The starting design is an 80-residue minibinder modelled against a PqqD family protein from a Clostridiales bacterium, or possibly one domain of that protein.

Target sequence: MKIKNGFILSRVGDDMVAVATGELSGEFSNLIVLNSVGTFLWEKLSAEGGADAESLASAVLEEYEIDEKTARADISVFLDRLSAAGILEN

Starting design: SSPKRRRYNWRYYIYIQSDAGGGGKKLNILIFYDEPLSEEEYKKILRKVIKILEKLIERHPEYKDLFLSFKDVLKEALKQ

Computed backbone of the complex, before any changes:
């Protein structure tokens, strides 16, 4: 999985903001405001080669104080929301 | 002794969808934040994102109409 190209990215204070114009995601224009964990995941998904749920879980467990079950559940929700917004590609 | 890892703040999100995009487009807003919110804290987050949009208009004036549309959606959400 990888985030599609063409986002306008801007850091405002501690927040990362991503905006997708409608031409990239079809019927939606997307405004996405990311907290620190969301930004960490977004950066992994934006990297060349993208990421999958397993590699994201490994990265989160290494970086953050969290149990595996909670990390995997949060990652699943995050990916589902991005997929529903039409911003992920394989 | 283990390496120090970062504190994991719980991920929560606000999801707002609107037909107000113009030209048959819809607006989709997804805001991730750290903790469950009271109504007052929810409104503070929406006001913060409105201010972020105002800064984005300054940085990217070519997308001003789009950012104003997102801002209008958030202003309507604040009335509820």
């Amino acid at each position: 999985m990888k985030i599609k190209n063409g986002f306008i990215l801007s850091r405002v204070g501690d927040d990362m903001v991503a905006v997708a114009t409608g031409e990239l995601s079809g019927e939606f224009s997307n405004l996405i405001v990311l907290n620190s964990v969301g930004t960490f995941l977004w950066e992994k998904l934006s990297a060349e080669g993208g990421a999958d749920a397993e590699s994201l879980a490994s990265a989160v467990l290494e970086e953050y104080e969290i149990d595996e079950k909670t990390a995997r559940a949060d990652i699943s929700v995050f990916l589902d929301r991005l997929s529903a917004a039409g911003i992920l590609e394989n | 002794s283990s390496p120090k890892r970062r504190r994991y703040n719980w991920r929560y999100y606000i999801y707002i969808q609107s037909d107000a995009g113009g030209g048959g487009k819809k607006l989709n807003i997804l805001i991730f934040y750290d903790e469950p919110l009271s109504e007052e804290e929810y409104k503070k987050i929406l006001r913060k994102v409105i201010k972020i949009l105002e800064k984005l208009i300054e940085r990217h004036p070519e997308y001003k109409d789009l950012f104003l549309s997102f801002k209008d959606v958030l202003k309507e959400a604040l009335k509820q």

The binder's second strand pairs with the target through backbone hydrogen bonds running from target E27 to V33. On one side, the binder's helices cover target residues including V17, V19 and L31. On the other, its N-terminal loop and first strand reach the target's helices, around Y64, D74 and R81.

All structures and binding outcomes here come from computation, not experiment. Each design makes one replacement in the binder and is compared with the incumbent, the best design so far.

## Design 1

Q: Binder I31, in the second strand, packs against target V33. What does I31Q do?

A: It is computed to be strongly unfavorable. Glutamine keeps no steady contact, the pose shifts, and binder K26 loses its backbone pairing. A polar amide probably cannot replace the nonpolar packing that holds these strands together.

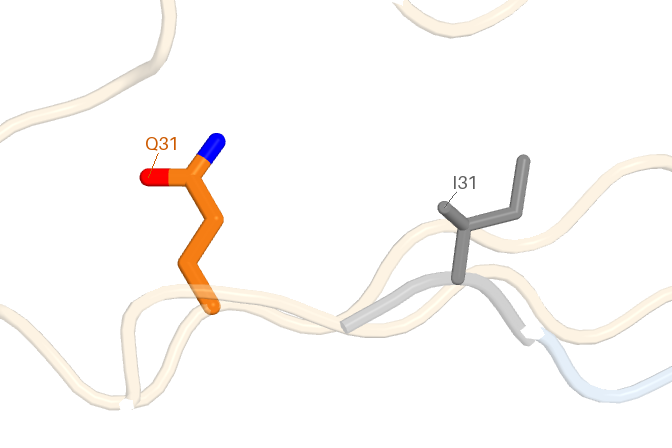
I31Q with the old binder laid onto the new pose, the old side chain gray and the new one orange; target residues would be blue, but none is close enough to draw. The close-ups each come from a single predicted structure, whose polar contacts are dashed; some don't hold up in repeat predictions, and the text doesn't count them.

## Design 2

Q: Binder I29, in the same strand, rests on target L31. How does I29M fare?

A: This replacement is computed to be very unfavorable. Methionine finds no lasting partner, and the binder shifts, unpairing its K26. Both side chains are nonpolar, so the position likely depends on isoleucine's branched, strand-favoring shape.

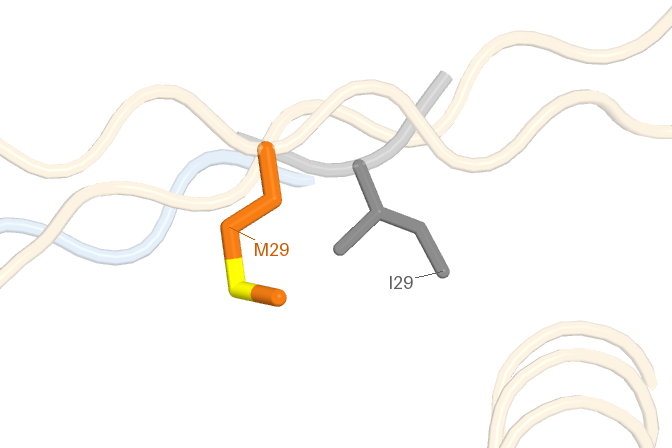
I29M with the old binder laid onto the new pose and no target residue in range.

## Design 3

Q: Binder D34, late in the second strand, only grazes target N35. What follows from D34W?

A: The change is computed to be neutral and is not kept. Tryptophan also just grazes that residue, suggesting that the extra bulk has little to press against.

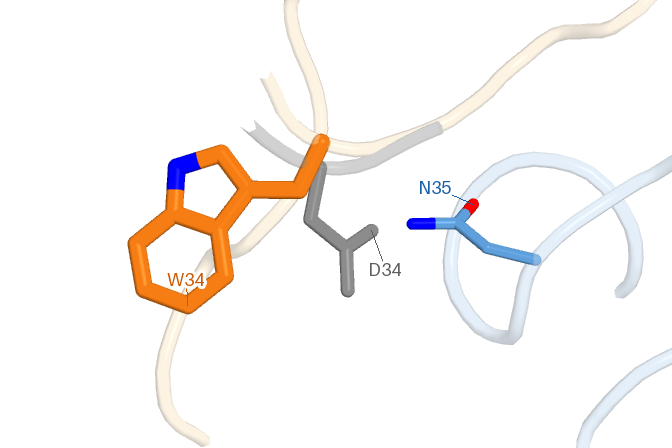
D34W beside target N35.

## Design 4

Q: Binder K25, in a loop, hydrogen-bonds to the backbone of target G26. What is the effect of K25L?

A: It is computed to be unfavorable. Leucine makes no steady contact, and binder Y13 comes off target R81. The likely cost is the lost hydrogen bond, which a hydrocarbon side chain cannot donate.

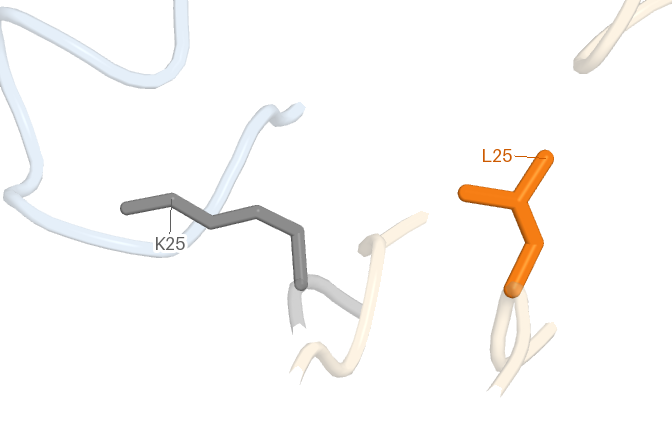
K25L with the old binder laid onto the new pose and no target residue near enough to show.

## Design 5

Q: Binder N28, in the second strand, pairs with the backbone of target S29 and L31, packs on target F28 and hydrogen-bonds to target N30. How does N28R compare?

A: N28R is computed to be favorable, and this design becomes the incumbent. Arginine keeps those contacts, adds packing on target N30 and A85, and hydrogen-bonds to the A85 backbone. Its length probably helps by linking the target's strand to a helix. Binder Y33 and D34 also gain contacts.

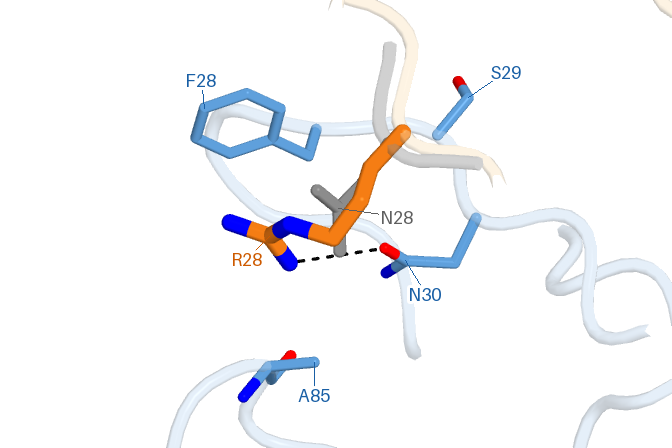
N28R with target F28, S29, N30 and A85.

## Design 6

Q: Binder Y13, in the first strand, lies against target R81. What happens with Y13A?

A: The result is computed to be neutral, so the incumbent stays. Alanine hardly reaches target R81, while other contacts come and go. The aromatic ring appears dispensable.

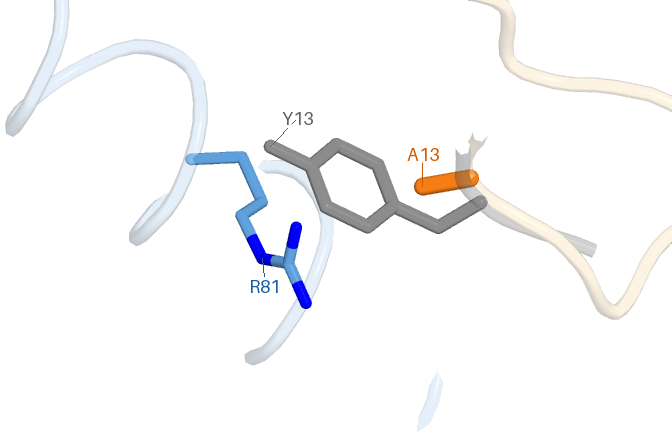
Y13A next to target R81.

## Design 7

Q: Binder I52, in the first helix, packs on target V17. Where does I52Q leave the design?

A: It is computed to be about level with the incumbent and is set aside. Glutamine hydrogen-bonds to target S10 and packs on target V12, which may offset the lost packing.

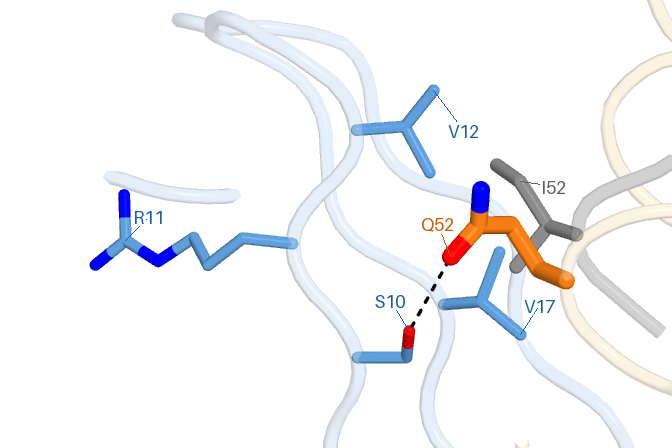
I52Q among target S10, R11, V12 and V17.

## Design 8

Q: Binder K48, also in the first helix, forms a salt bridge with target D15. What comes of K48Q?

A: The replacement is computed to be neutral and is not adopted. Glutamine has no steady target contact, so the bridge seems to add little, as is common for charge pairs exposed to water.

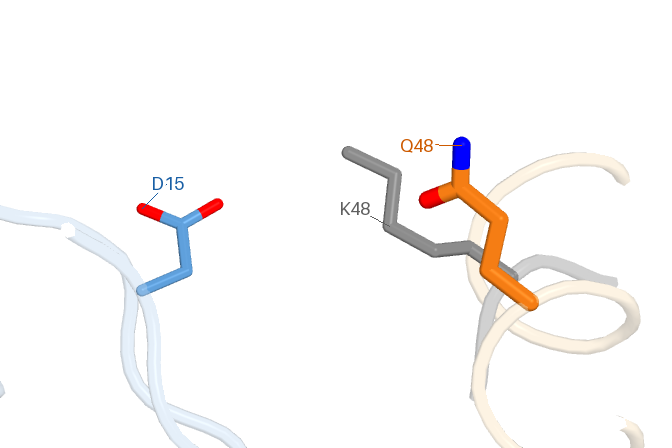
K48Q near target D15.

## Design 9

Q: Binder Y33, in the second strand, hydrogen-bonds to target D15 and packs on target D15, V33, L34 and N35. How does Y33K turn out?

A: Y33K is computed to be strongly unfavorable. Lysine holds none of these contacts, and neighboring binder D34 loses its hydrogen bonds to target N35 and S36. A flexible, charged chain is probably a poor substitute for the broad ring.

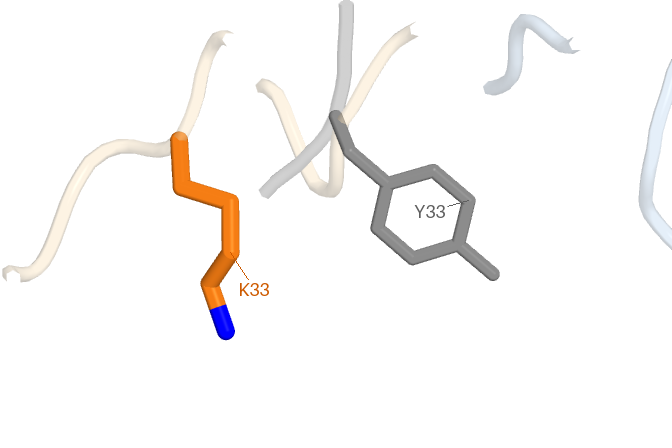
Y33K with the old binder laid onto the new pose and no target residue within drawing distance.

## Design 10

Q: Binder F32, in the second strand, pairs with the backbone of target V33 and N35 and packs on target L34, F78 and R81. What does F32Y bring?

A: The outcome is computed to be highly unfavorable. Tyrosine has no stable contact, and binder R28 loses its bond to target A85. The largely nonpolar site may have neither room nor a partner for the added hydroxyl.

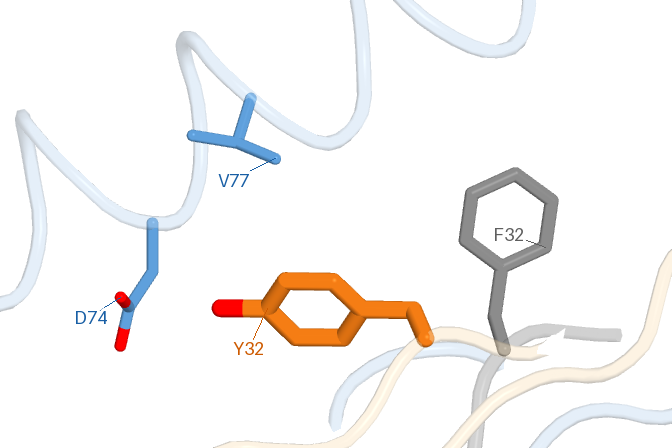
F32Y with the old binder laid onto the new pose, showing target D74 and V77.

## Design 11

Q: Binder R5, in the N-terminal loop, hydrogen-bonds to the backbone of target L61, Y64 and I66 and packs along target E63 to E65. How does R5K fare?

A: It is computed to be neutral, and arginine stays. Lysine retains the packing and the bond to target L61. Either long, positive side chain seems to suit this acidic stretch.

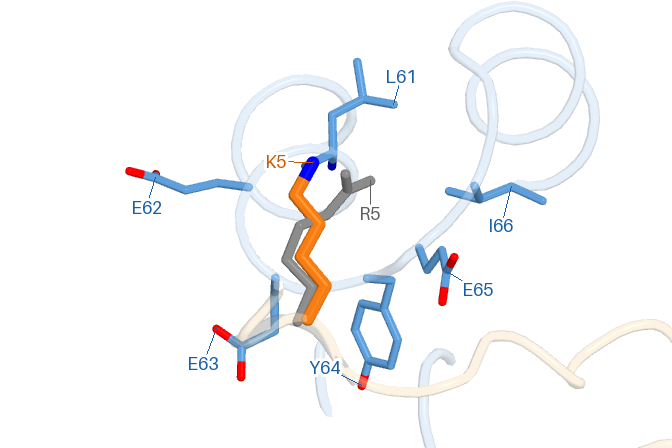
R5K alongside target L61 through I66.

## Design 12

Q: Binder Y13 still packs on target R81 from the first strand. What is the result of Y13D?

A: This too is computed to be neutral and is not kept. Aspartate forms a salt bridge with target R81, yet tyrosine, alanine and aspartate all perform alike. The position apparently contributes little.

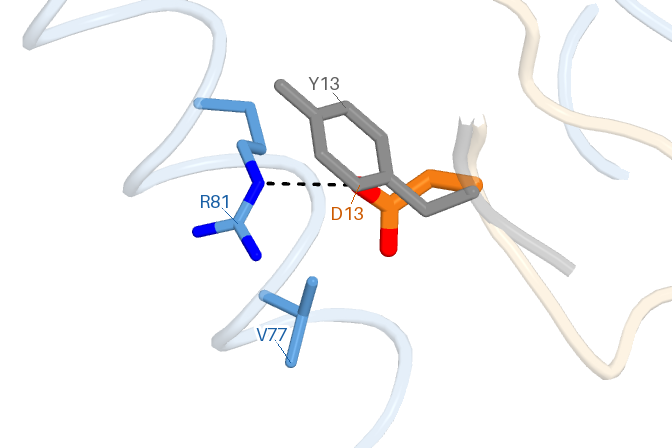
Y13D with target V77 and R81.

## Design 13

Q: Binder L27, in the second strand, lightly brushes target F28 and S29. What does L27T change?

A: Its effect is computed to be negligible, and the incumbent remains. Threonine touches the same residues just as lightly, so this side chain probably bears little of the interface.

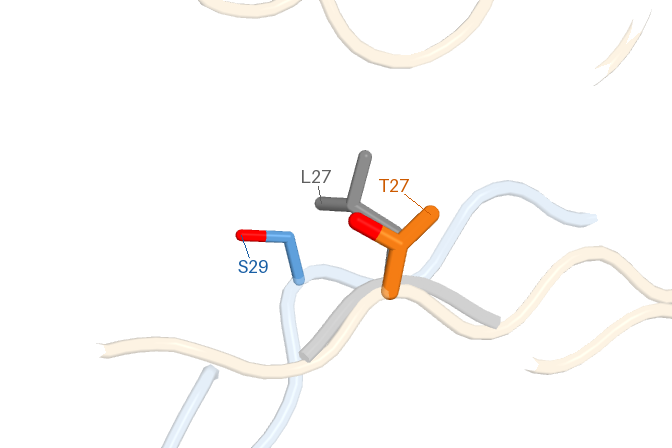
L27T beside target S29.

## Design 14

Q: Binder Y15, in the first strand, has no steady target contact. How does Y15E compare?

A: The replacement is computed to be favorable, giving a new incumbent that carries both N28R and Y15E. Glutamate only skims target R81. Elsewhere, binder W10 gains packing on target N35 and binder Y13 on target V77, while some other contacts lapse. Attraction to the arginine may help, but the contacts do not clearly explain the gain.

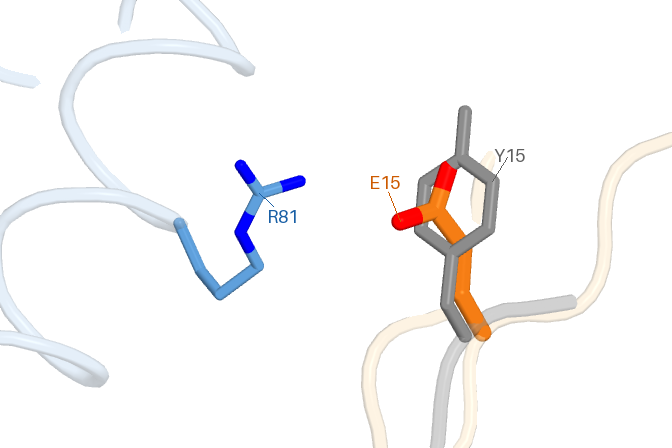
Y15E near target R81.

## Design 15

Q: Binder Y63, in the loop between the helices, packs on target I8 and T21. What follows from Y63E?

A: It is computed to be neutral and is not carried forward. Glutamate keeps the contact with target T21 but not I8, suggesting that a ring is optional here.

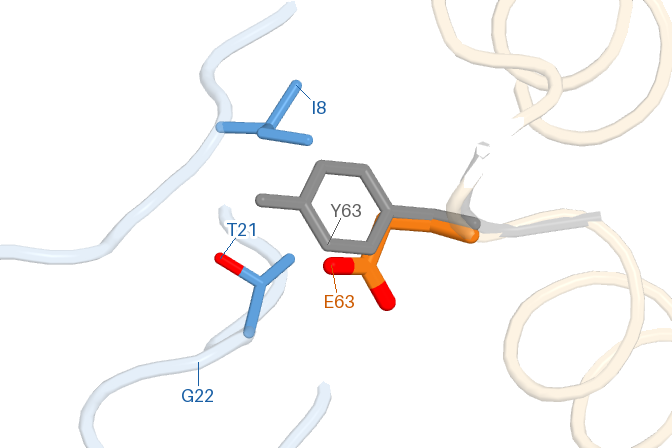
Y63E with target I8, T21 and G22.

## Design 16

Q: Binder L53, in the first helix, sits against target L31. What happens with L53I?

A: L53I is computed to be unfavorable. Isoleucine still touches target L31, but binder V49 no longer does. Branching nearer the backbone suits helices less well and may disturb the local packing.

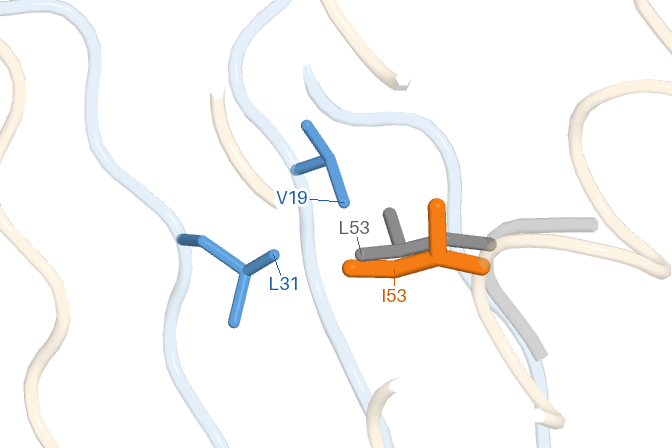
L53I with target V19 and L31.

## Design 17

Q: In the incumbent, binder K25 hydrogen-bonds from its loop to the backbone of target S25 and G26. How does K25R turn out?

A: The change is computed to be neutral, so lysine stays. Arginine bonds to the backbone of target G26 and F28, and also to target S29. Taken with K25L, this suggests that the position needs a long hydrogen-bond donor, perhaps a positive one.

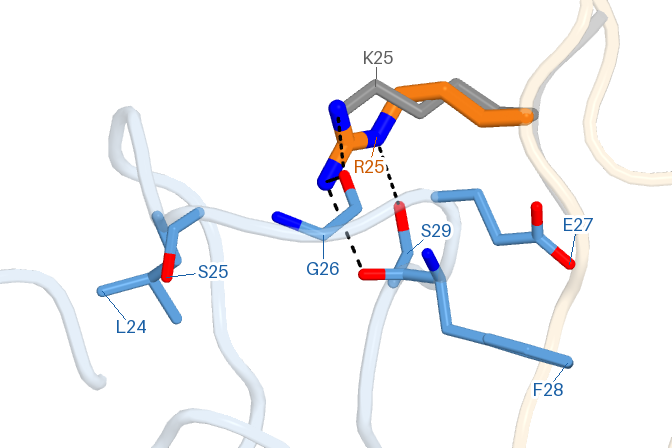
K25R alongside target L24 through S29.

## Design 18

Q: Binder Q17, in the first strand, packs on target F28. What is the effect of Q17E?

A: It is computed to be unfavorable and is dropped. Glutamate keeps that packing, though binder R6, K25 and Y33 each lose a polar contact. The shape is nearly unchanged, so charge is the likely cause, perhaps through repulsion from target E27 or binder E15.

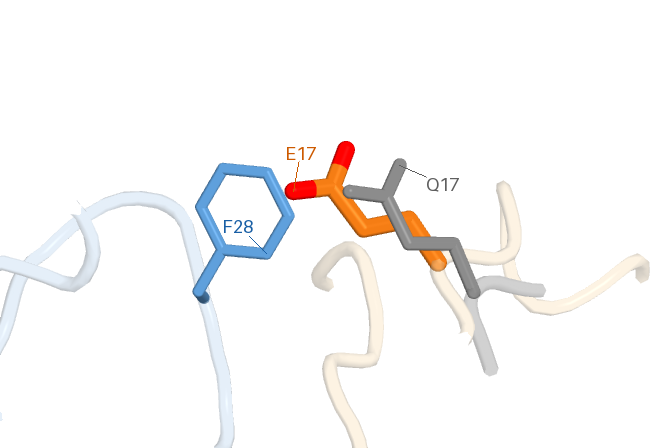
Q17E against target F28.

## The overall best design

Design 14, with N28R and Y15E, is the best. Its predicted binding is far more favorable than that of the starting design, and its interface is modelled with confidence.

Final sequence: SSPKRRRYNWRYYIEIQSDAGGGGKKLRILIFYDEPLSEEEYKKILRKVIKILEKLIERHPEYKDLFLSFKDVLKEALKQ

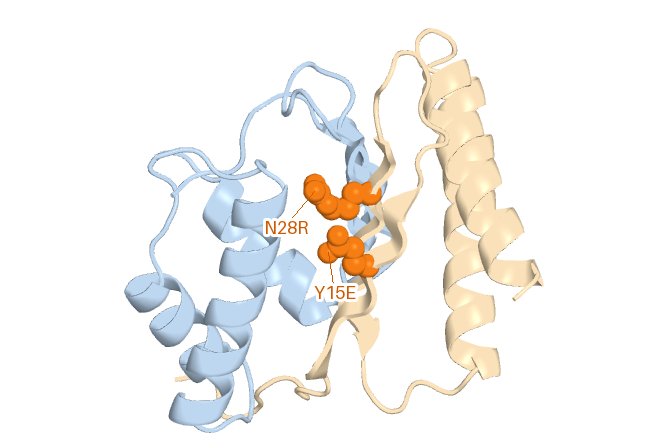
The final complex, with the target pale blue, the binder pale orange and the side chains that differ from the start as orange spheres.

## What this target wants

The predictions favor a binder strand paired with the target from E27 to N35 and supported by well-fitted side chains: isoleucine at binder 29 and 31 against target L31 and V33, phenylalanine at 32 against target L34 and F78, and tyrosine at 33. Leucine at binder 53 also covers target L31. Even the modest replacements I29M, F32Y and L53I are disfavored, as are I31Q and Y33K.

Around this core, the predictions favor arginine at binder 28, within reach of target A85, and glutamate at 15, near target R81. They prefer lysine or arginine to leucine at binder 25, and glutamine to glutamate at 17. Binder positions 5, 13, 27, 34, 48, 52 and 63 tolerate the replacements tried, with no computed gain. Binder R6, Y8 and W10 contact the target's helical side extensively but are never varied, so their importance remains untested.